# Side-chain replacements in a minibinder against a Lentzea DUF5753 protein

Target, a DUF5753 domain-containing protein from Lentzea (possibly just one domain): MNGNAMALRLGWDPSKVSTIERGKFRPSEIDLVQYLTMCGKDIDFFNDFKRRYRNAFEEYIVQIPDNLRTVAMAESTAKSIMAYDGQTVPGLFQTPEYAQGVYRTAGLVTEERIPALVEFRTQRQAILRRAMRPTCLFYVHEHALRTKVGDEQVMAGQYARLLTKAFMIRIIPADTAVIASSCTLWEYEKQMSVAFVETDLANVFVQDPGAIVRTRLLFDRLANLALDAGQSRRVLAEYAGQPREDFDDAGTCMA

Starting binder, 91 residues: GYLEDLKSYLQKVKNAPPDEYDQAFAELMFFLIDSAEDRVNRKRKAFREIFADDPESEELKEIDKVLDAQQAVVNKVTAKHVKFLIKRAKQ

Modelled complex:
Amino acid sequence: MNGNAMALRLGWDPSKVSTIERGKFRPSEIDLVQYLTMCGKDIDFFNDFKRRYRNAFEEYIVQIPDNLRTVAMAESTAKSIMAYDGQTVPGLFQTPEYAQGVYRTAGLVTEERIPALVEFRTQRQAILRRAMRPTCLFYVHEHALRTKVGDEQVMAGQYARLLTKAFMIRIIPADTAVIASSCTLWEYEKQMSVAFVETDLANVFVQDPGAIVRTRLLFDRLANLALDAGQSRRVLAEYAGQPREDFDDAGTCMA
Amino acid sequence: GYLEDLKSYLQKVKNAPPDEYDQAFAELMFFLIDSAEDRVNRKRKAFREIFADDPESEELKEIDKVLDAQQAVVNKVTAKHVKFLIKRAKQ
Repeated sequence: MNGNAMALRLGWDPSKVSTIERGKFRPSEIDLVQYLTMCGKDIDFFNDFKRRYRNAFEEYIVQIPDNLRTVAMAESTAKSIMAYDGQTVPGLFQTPEYAQGVYRTAGLVTEERIPALVEFRTQRQAILRRAMRPTCLFYVHEHALRTKVGDEQVMAGQYARLLTKAFMIRIIPADTAVIASSCTLWEYEKQMSVAFVETDLANVFVQDPGAIVRTRLLFDRLANLALDAGQSRRVLAEYAGQPREDFDDAGTCMA
Repeated sequence: GYLEDLKSYLQKVKNAPPDEYDQAFAELMFFLIDSAEDRVNRKRKAFREIFADDPESEELKEIDKVLDAQQAVVNKVTAKHVKFLIKRAKQ
């Protein structure tokens, strides 16, 4: 039965059938039941197809920015977290002052909203101190270390924070080109992996198998481009050990 | 909870072979410092909620001073640990 004949029997526009068959339109569950019934499939086939269909069309989930609850849930249940950060320090390592600086530099939220957003970002960092924490590896491009989002003291505090967590960090040197968006890969014991991209316009969660394979390929390449653990620790120590000019004496306490 | 995690980190340091000791120690220090700072932050949030109807109260101001002193101790330990890590990284 061709698409035009199917549309006629279902009372649908022929373009609806073609669009559904190509995966360009997300039909309702009722539409799906009607379509499969006209194809002569039994209830067992329908239940299996419904499961596969839902996965295929929900492989890209897009949420508005500032809704971090899905991110927090995804990362708290992960067995492993890998991330690449090319522009700013990873959110899981940001000091409150640095995170405030990021929101202020971006300028996309009101000053009134910033304290709550910073608090939420800081609170999600608790997953890192659990003894049974996810296996974590963060690839941080040296450009992210050089992005100034606060004054000298804010940046120094952020570098010190990164150094105390250096065992989870690998540095990509400044002269090494990485043509990739910042992203995160969450691996789970018995669930599909999720890739995550945070943008100013949207938070994007991806489970498409081809996209996950490409994301793993990216991290395999980053592992080869990055400095090893000792070298990465030395780079972080250099940034954390940069002299700061205090016009007062050495009695000013560093954060 | 906290005690179970602390025991796990301490066990790692106690049992670490020489080539793994520095990482085990860094993980323990990260845990101690981050947990201490989290406790200060949670206390501050809790008292801010208790005094939500009177954020200018003198009682809240005095509580904030106590919490600032606790944060200062965390900052001092952090600074000493950072200096150690910088020195170690040059070796």

The site combined a positively charged stretch of the target (Arg129, Arg130 and Arg133, around Ala131) with a more hydrophobic surface including Leu163, Phe167 and Ala237. Binder helix 1 lay against the loop at target Ala131, helix 2 ran from Phe167 past Arg129 to Glu119, and helix 3 rested near Leu163.

All structures and outcomes here are computational predictions, not experimental measurements. Each variant was built from the incumbent, the best design up to that point, and compared with it.

## Ala26Ile/Lys45Ala/Leu85Asn

In helix 2, Ala26 grazed target Thr164 and Phe167, and Lys45 formed a salt bridge with target Glu119. Leu85, in helix 3, packed against target Leu163 and Thr164.

This variant ranked far lower than the starting design, with no reliable binding pose. Putting a polar asparagine on a hydrophobic patch may have been costly, but the three effects could not be separated.

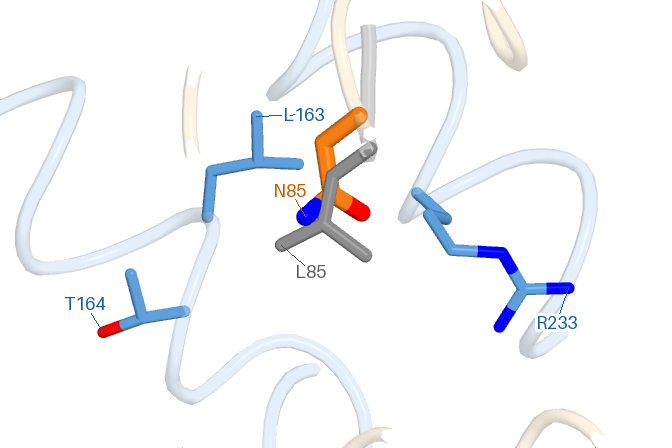
Leu85Asn overlaid on the earlier pose near target Leu163, Thr164 and Arg233, with the old side chain gray, the new one orange and the target blue. Throughout, dashed lines are the polar contacts of just the one model drawn; only those that persist from model to model count as bonds in the text.

## Ser8Ile

Ser8, in helix 1, made only glancing contact with target Ala131.

The replacement was predicted to boost binding and gave a new incumbent. Ile8 packed against Ala131, probably because its larger, nonpolar side chain could cover a methyl group that serine hardly reached.

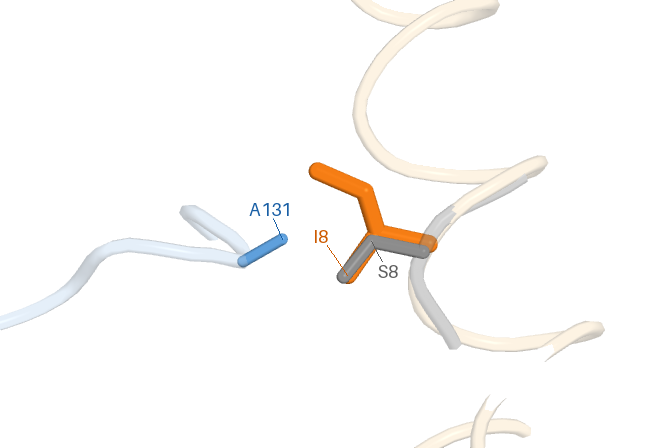
Ser8Ile beside target Ala131.

## Asp38Asn/Asn41Tyr/Glu49Lys

All three positions lay in helix 2. Asp38 formed a salt bridge with target Arg129, while Asn41 and Glu49 had no lasting target contacts.

The combination was predicted to be harmless but no real gain, so the incumbent stayed. Asn38 still packed on Arg129 without the salt bridge, Tyr41 hydrogen-bonded to target Glu119, and Lys49 found no partner. Binder Glu37 also lost its salt bridge to target Arg161. Gains and losses may have cancelled.

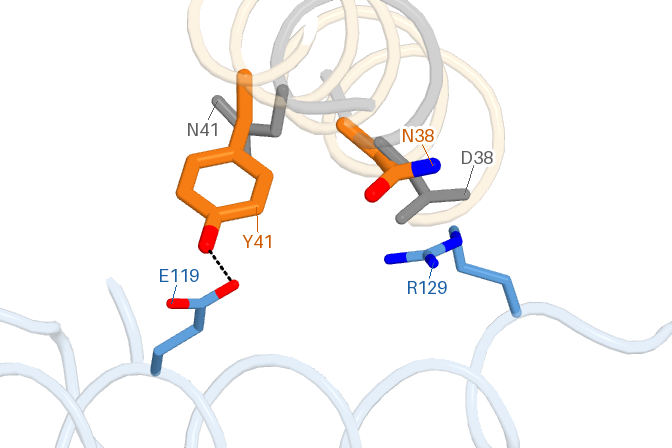
Asp38Asn and Asn41Tyr with target Glu119 and Arg129.

## Gln23Met/Ser35Thr/Asp38Tyr

Along helix 2, Gln23 leaned on target Phe167, Ser35 brushed target Arg129, and Asp38 paired with that same arginine.

The result scored far below the incumbent. Met23 and Thr35 made much the same contacts as before, and Tyr38 packed on Arg129 without a salt bridge. Since the previous variant had tolerated losing that bridge, the contacts did not readily explain so large a drop.

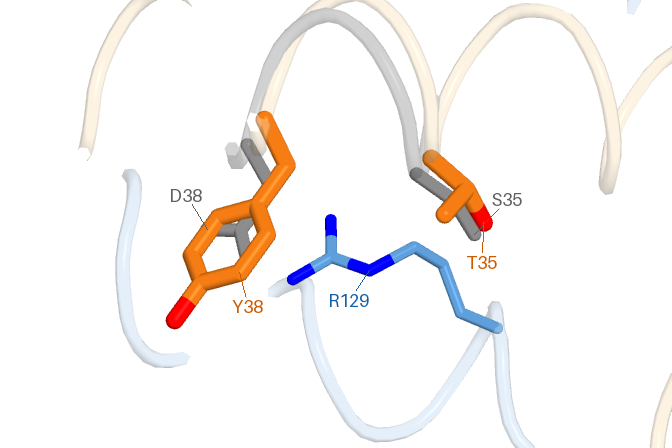
Asp38Tyr and Ser35Thr near target Arg129.

## Glu27Phe/Lys83His/Leu85Asn

Glu27, in helix 2, formed a salt bridge with target Arg133 and packed on target Phe167. In helix 3, Lys83 had no stable contact, while Leu85 sat on target Leu163 and Thr164.

These replacements were predicted to be very harmful, and no dependable pose emerged. Phenylalanine could not balance the arginine's charge, and asparagine again replaced a hydrophobic contact. Either might have been responsible.

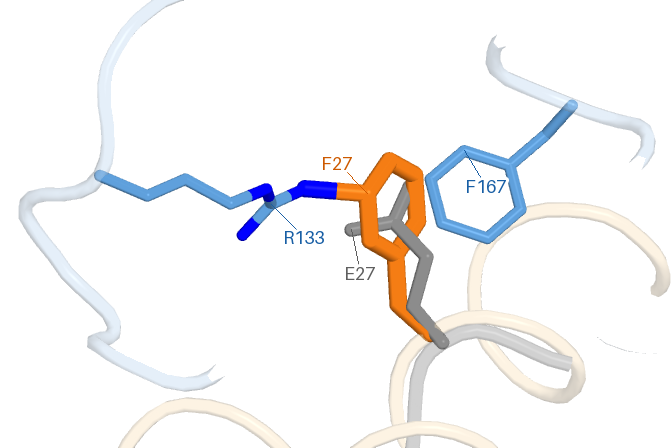
Glu27Phe with target Arg133 and Phe167.

## Glu27Asn/Asp34Val/Asp38Glu

These helix 2 acids all made salt bridges: Glu27 to target Arg133, and Asp34 and Asp38 to target Arg129.

Predicted binding diminished sharply, and the binder could not be placed with confidence. Although position 38 stayed acidic, removing the other two negative charges plausibly left helix 2 poorly matched to the arginines.

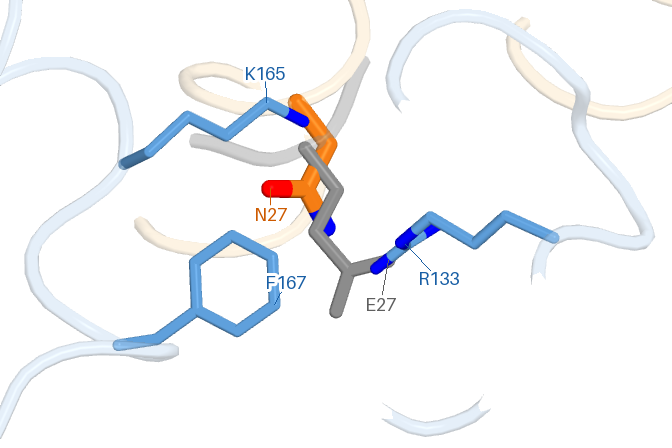
Glu27Asn near target Arg133, Lys165 and Phe167.

## Phe30Trp/Phe31Glu/Ile86Val

Phe30, in helix 2, nestled among target Leu128, Arg129, Lys165 and Phe167, and its neighbor Phe31 lay against Arg129. Ile86, in helix 3, covered target Ala237 and Ala240.

The variant ranked far lower and had no trustworthy pose. Crowding by tryptophan, loss of the ring at 31 and valine's shorter reach were all possible causes.

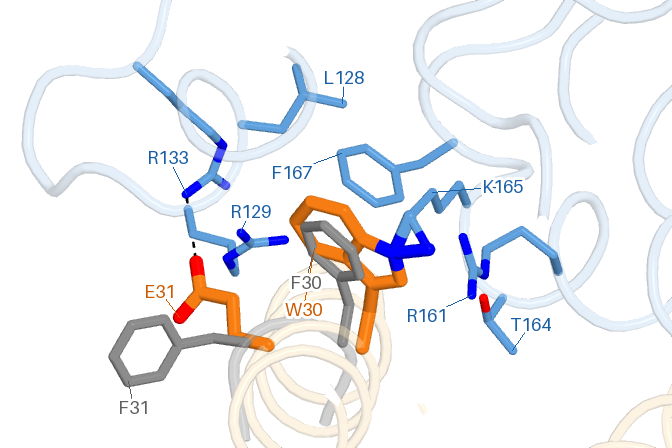
Phe30Trp and Phe31Glu among target Leu128, Arg129, Arg133, Arg161, Thr164, Lys165 and Phe167.

## Phe31Lys

Here only Phe31, the ring resting on target Arg129, was replaced.

That alone was predicted to be very harmful, leaving the pose uncertain. An aromatic ring can pack along an arginine side chain, whereas lysine brings a like charge. However, the variant containing Glu31 had also fared badly, so losing the ring may have mattered more than the sign of the charge.

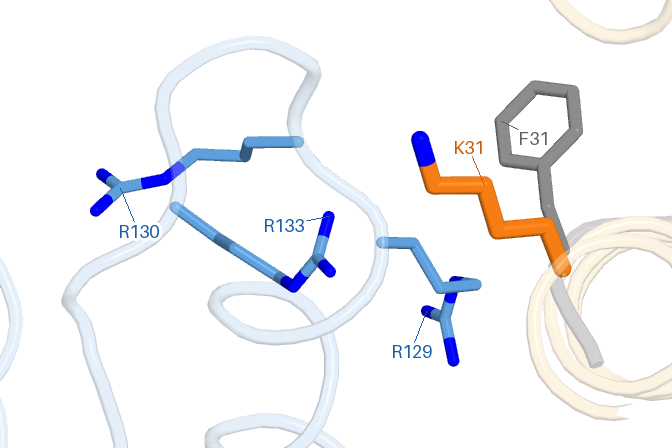
Phe31Lys near target Arg129, Arg130 and Arg133.

## Lys12Arg/Asn41Tyr/Arg88Lys

Lys12, in helix 1, sat close to the like-charged target Arg133. Neither Asn41 in helix 2 nor Arg88 in helix 3 touched the target consistently.

This set scored above the incumbent and took its place. Arg12, though still near Arg133, hydrogen-bonded to the backbone of target Ala131. Tyr41 packed on target Pro96 and Thr122, and Lys88 remained unengaged. Elsewhere, binder Asp34 gained a salt bridge to target Lys165, while Glu37 lost its bridge to target Arg161.

The longer reach of arginine and tyrosine probably helped, but neither was tested alone, and Tyr41 had already appeared in a neutral variant.

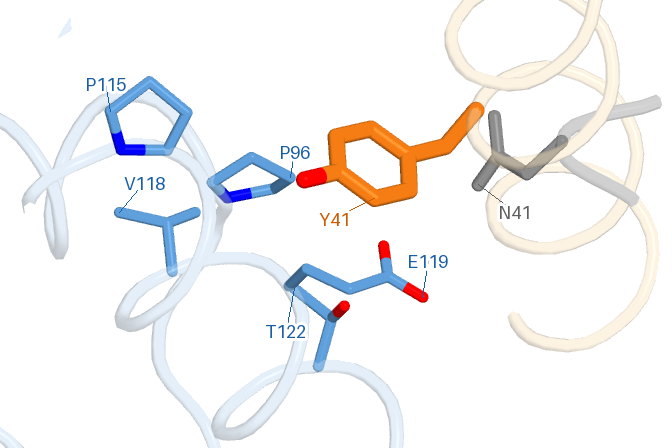
Asn41Tyr with target Pro96, Pro115, Val118, Glu119 and Thr122.

## Glu37Asn/Asp38Asn/Lys45Val

In the new incumbent's helix 2, Glu37 only skimmed target Arg161, Asp38 still paired with target Arg129, and Lys45 packed on target Glu119 without a salt bridge.

Together the replacements were predicted to be helpful, and all were carried forward. Asn37 stayed marginal, Asn38 kept the packing on Arg129, and Val45 scarcely reached Glu119. No new contact accounted for the gain, but these three charges appeared dispensable.

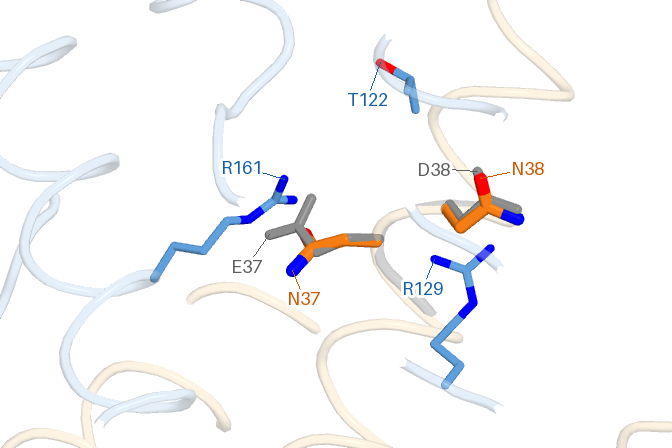
Asp38Asn and Glu37Asn near target Thr122, Arg129 and Arg161.

## Val45Asn/Ala79Leu/Val82Tyr

Val45 lay at the fringe of target Glu119. In helix 3, Ala79 had no regular partner and Val82 packed on target Ala160.

The variant scored far below the incumbent. Asn45 remained peripheral, Leu79 reached target Phe247, and Tyr82 still met Ala160. Binder Ile86 lost target Ala237 while Ala89 picked up target Arg233, suggesting that the added bulk had nudged helix 3 out of place.

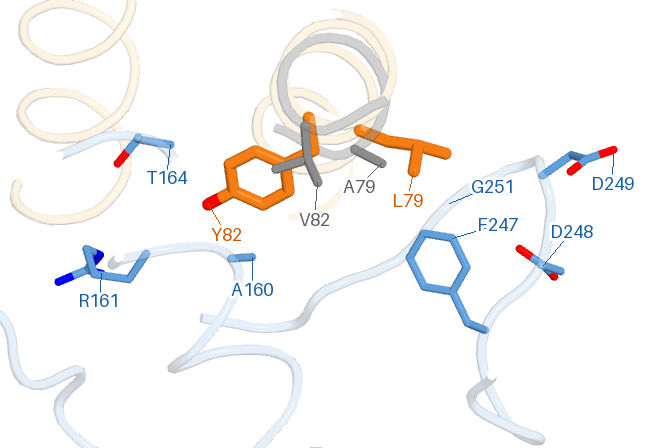
Val82Tyr and Ala79Leu with target Ala160, Arg161, Thr164, Phe247, Asp248, Asp249 and Gly251.

## Asp34Leu/Asn75Gln/Leu85Lys

Asp34, in helix 2, bridged target Arg129 and Lys165. In helix 3, Asn75 touched target Met254 and Leu85 packed on target Leu163.

The trio was predicted to diminish binding greatly, and yielded no convincing pose. A hydrophobic residue had replaced an acid between positive charges, and a charged one had replaced a leucine on a nonpolar surface. Either mismatch could have contributed.

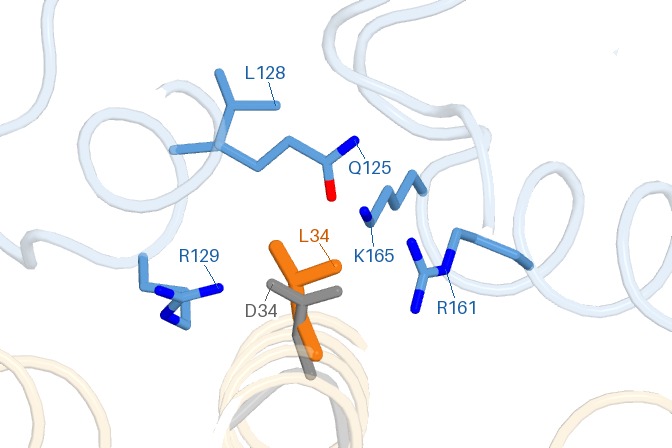
Asp34Leu overlaid on the earlier pose among target Gln125, Leu128, Arg129, Arg161 and Lys165.

## Ser35Lys

Ser35, in helix 2, was only just in contact with target Arg129.

Lysine here ranked lower, and the incumbent stood. Lys35 packed on Arg129 but brought a positive charge close to it, so repulsion probably outweighed the added contact.

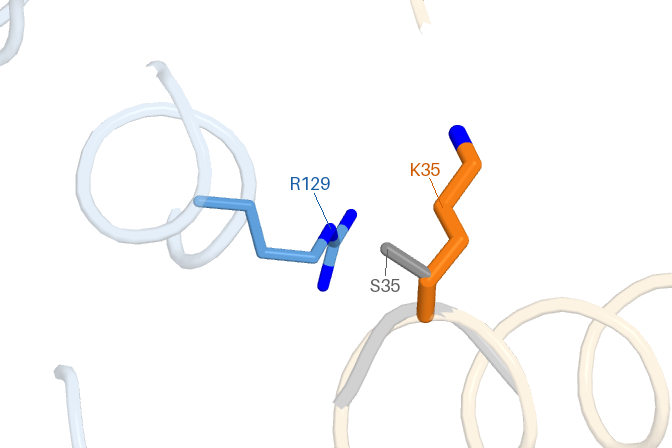
Ser35Lys beside target Arg129.

## Phe30Val

Phe30 now packed against target Leu128, Arg129, Lys165, Phe167 and Met168.

Shrinking it left predicted binding about the same, and the replacement was not kept. Val30 packed on target Thr164, Lys165 and Phe167, and binder Ala26 settled against Phe167. Binder Asp34 lost its bridge to Arg129, but binder Arg12 no longer lay close to target Arg133. These small rearrangements may have compensated for the missing ring.

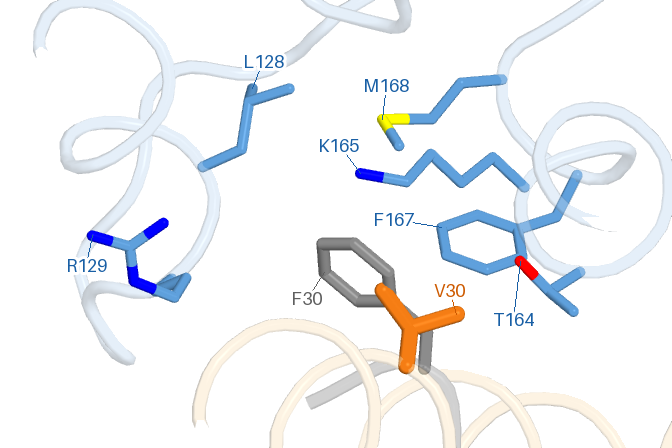
Phe30Val among target Leu128, Arg129, Thr164, Lys165, Phe167 and Met168.

## The final design

The best design carried Ser8Ile/Lys12Arg/Glu37Asn/Asp38Asn/Asn41Tyr/Lys45Val/Arg88Lys. It ranked far higher than the start, and its interface was predicted with confidence.

Final binder: GYLEDLKIYLQRVKNAPPDEYDQAFAELMFFLIDSANNRVYRKRVAFREIFADDPESEELKEIDKVLDAQQAVVNKVTAKHVKFLIKKAKQ

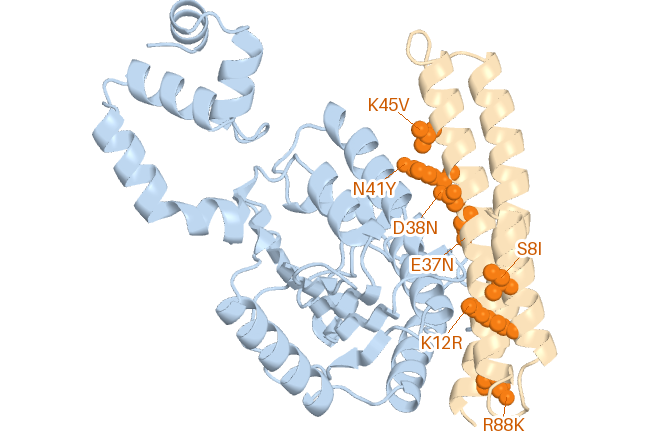
The final complex, with the target pale blue, the binder pale orange and side chains differing from the start as orange spheres.

## What this target wants from a binder

The predictions favored a binder built around target Arg129 and the adjoining loop. Single replacements gave the clearest guidance: keep the ring at binder position 31, use a hydrophobic residue such as isoleucine at 8, and avoid lysine at 31 and 35. Position 30 accepted either phenylalanine or valine. Binder Asp5 and Tyr9 hydrogen-bonded to the target backbone in this region, but were never varied.

Combined replacements gave less certain support for acids at binder positions 27 and 34, facing target Arg133, Arg129 and Lys165. They also favored modest hydrophobic residues at 82, 85 and 86, against target Ala160, Leu163 and Ala237, with no extra bulk at 79 and 82 and nothing polar at 85. Binder Arg12 and Tyr41 appeared useful together, while positions 37, 38 and 45 needed no charge.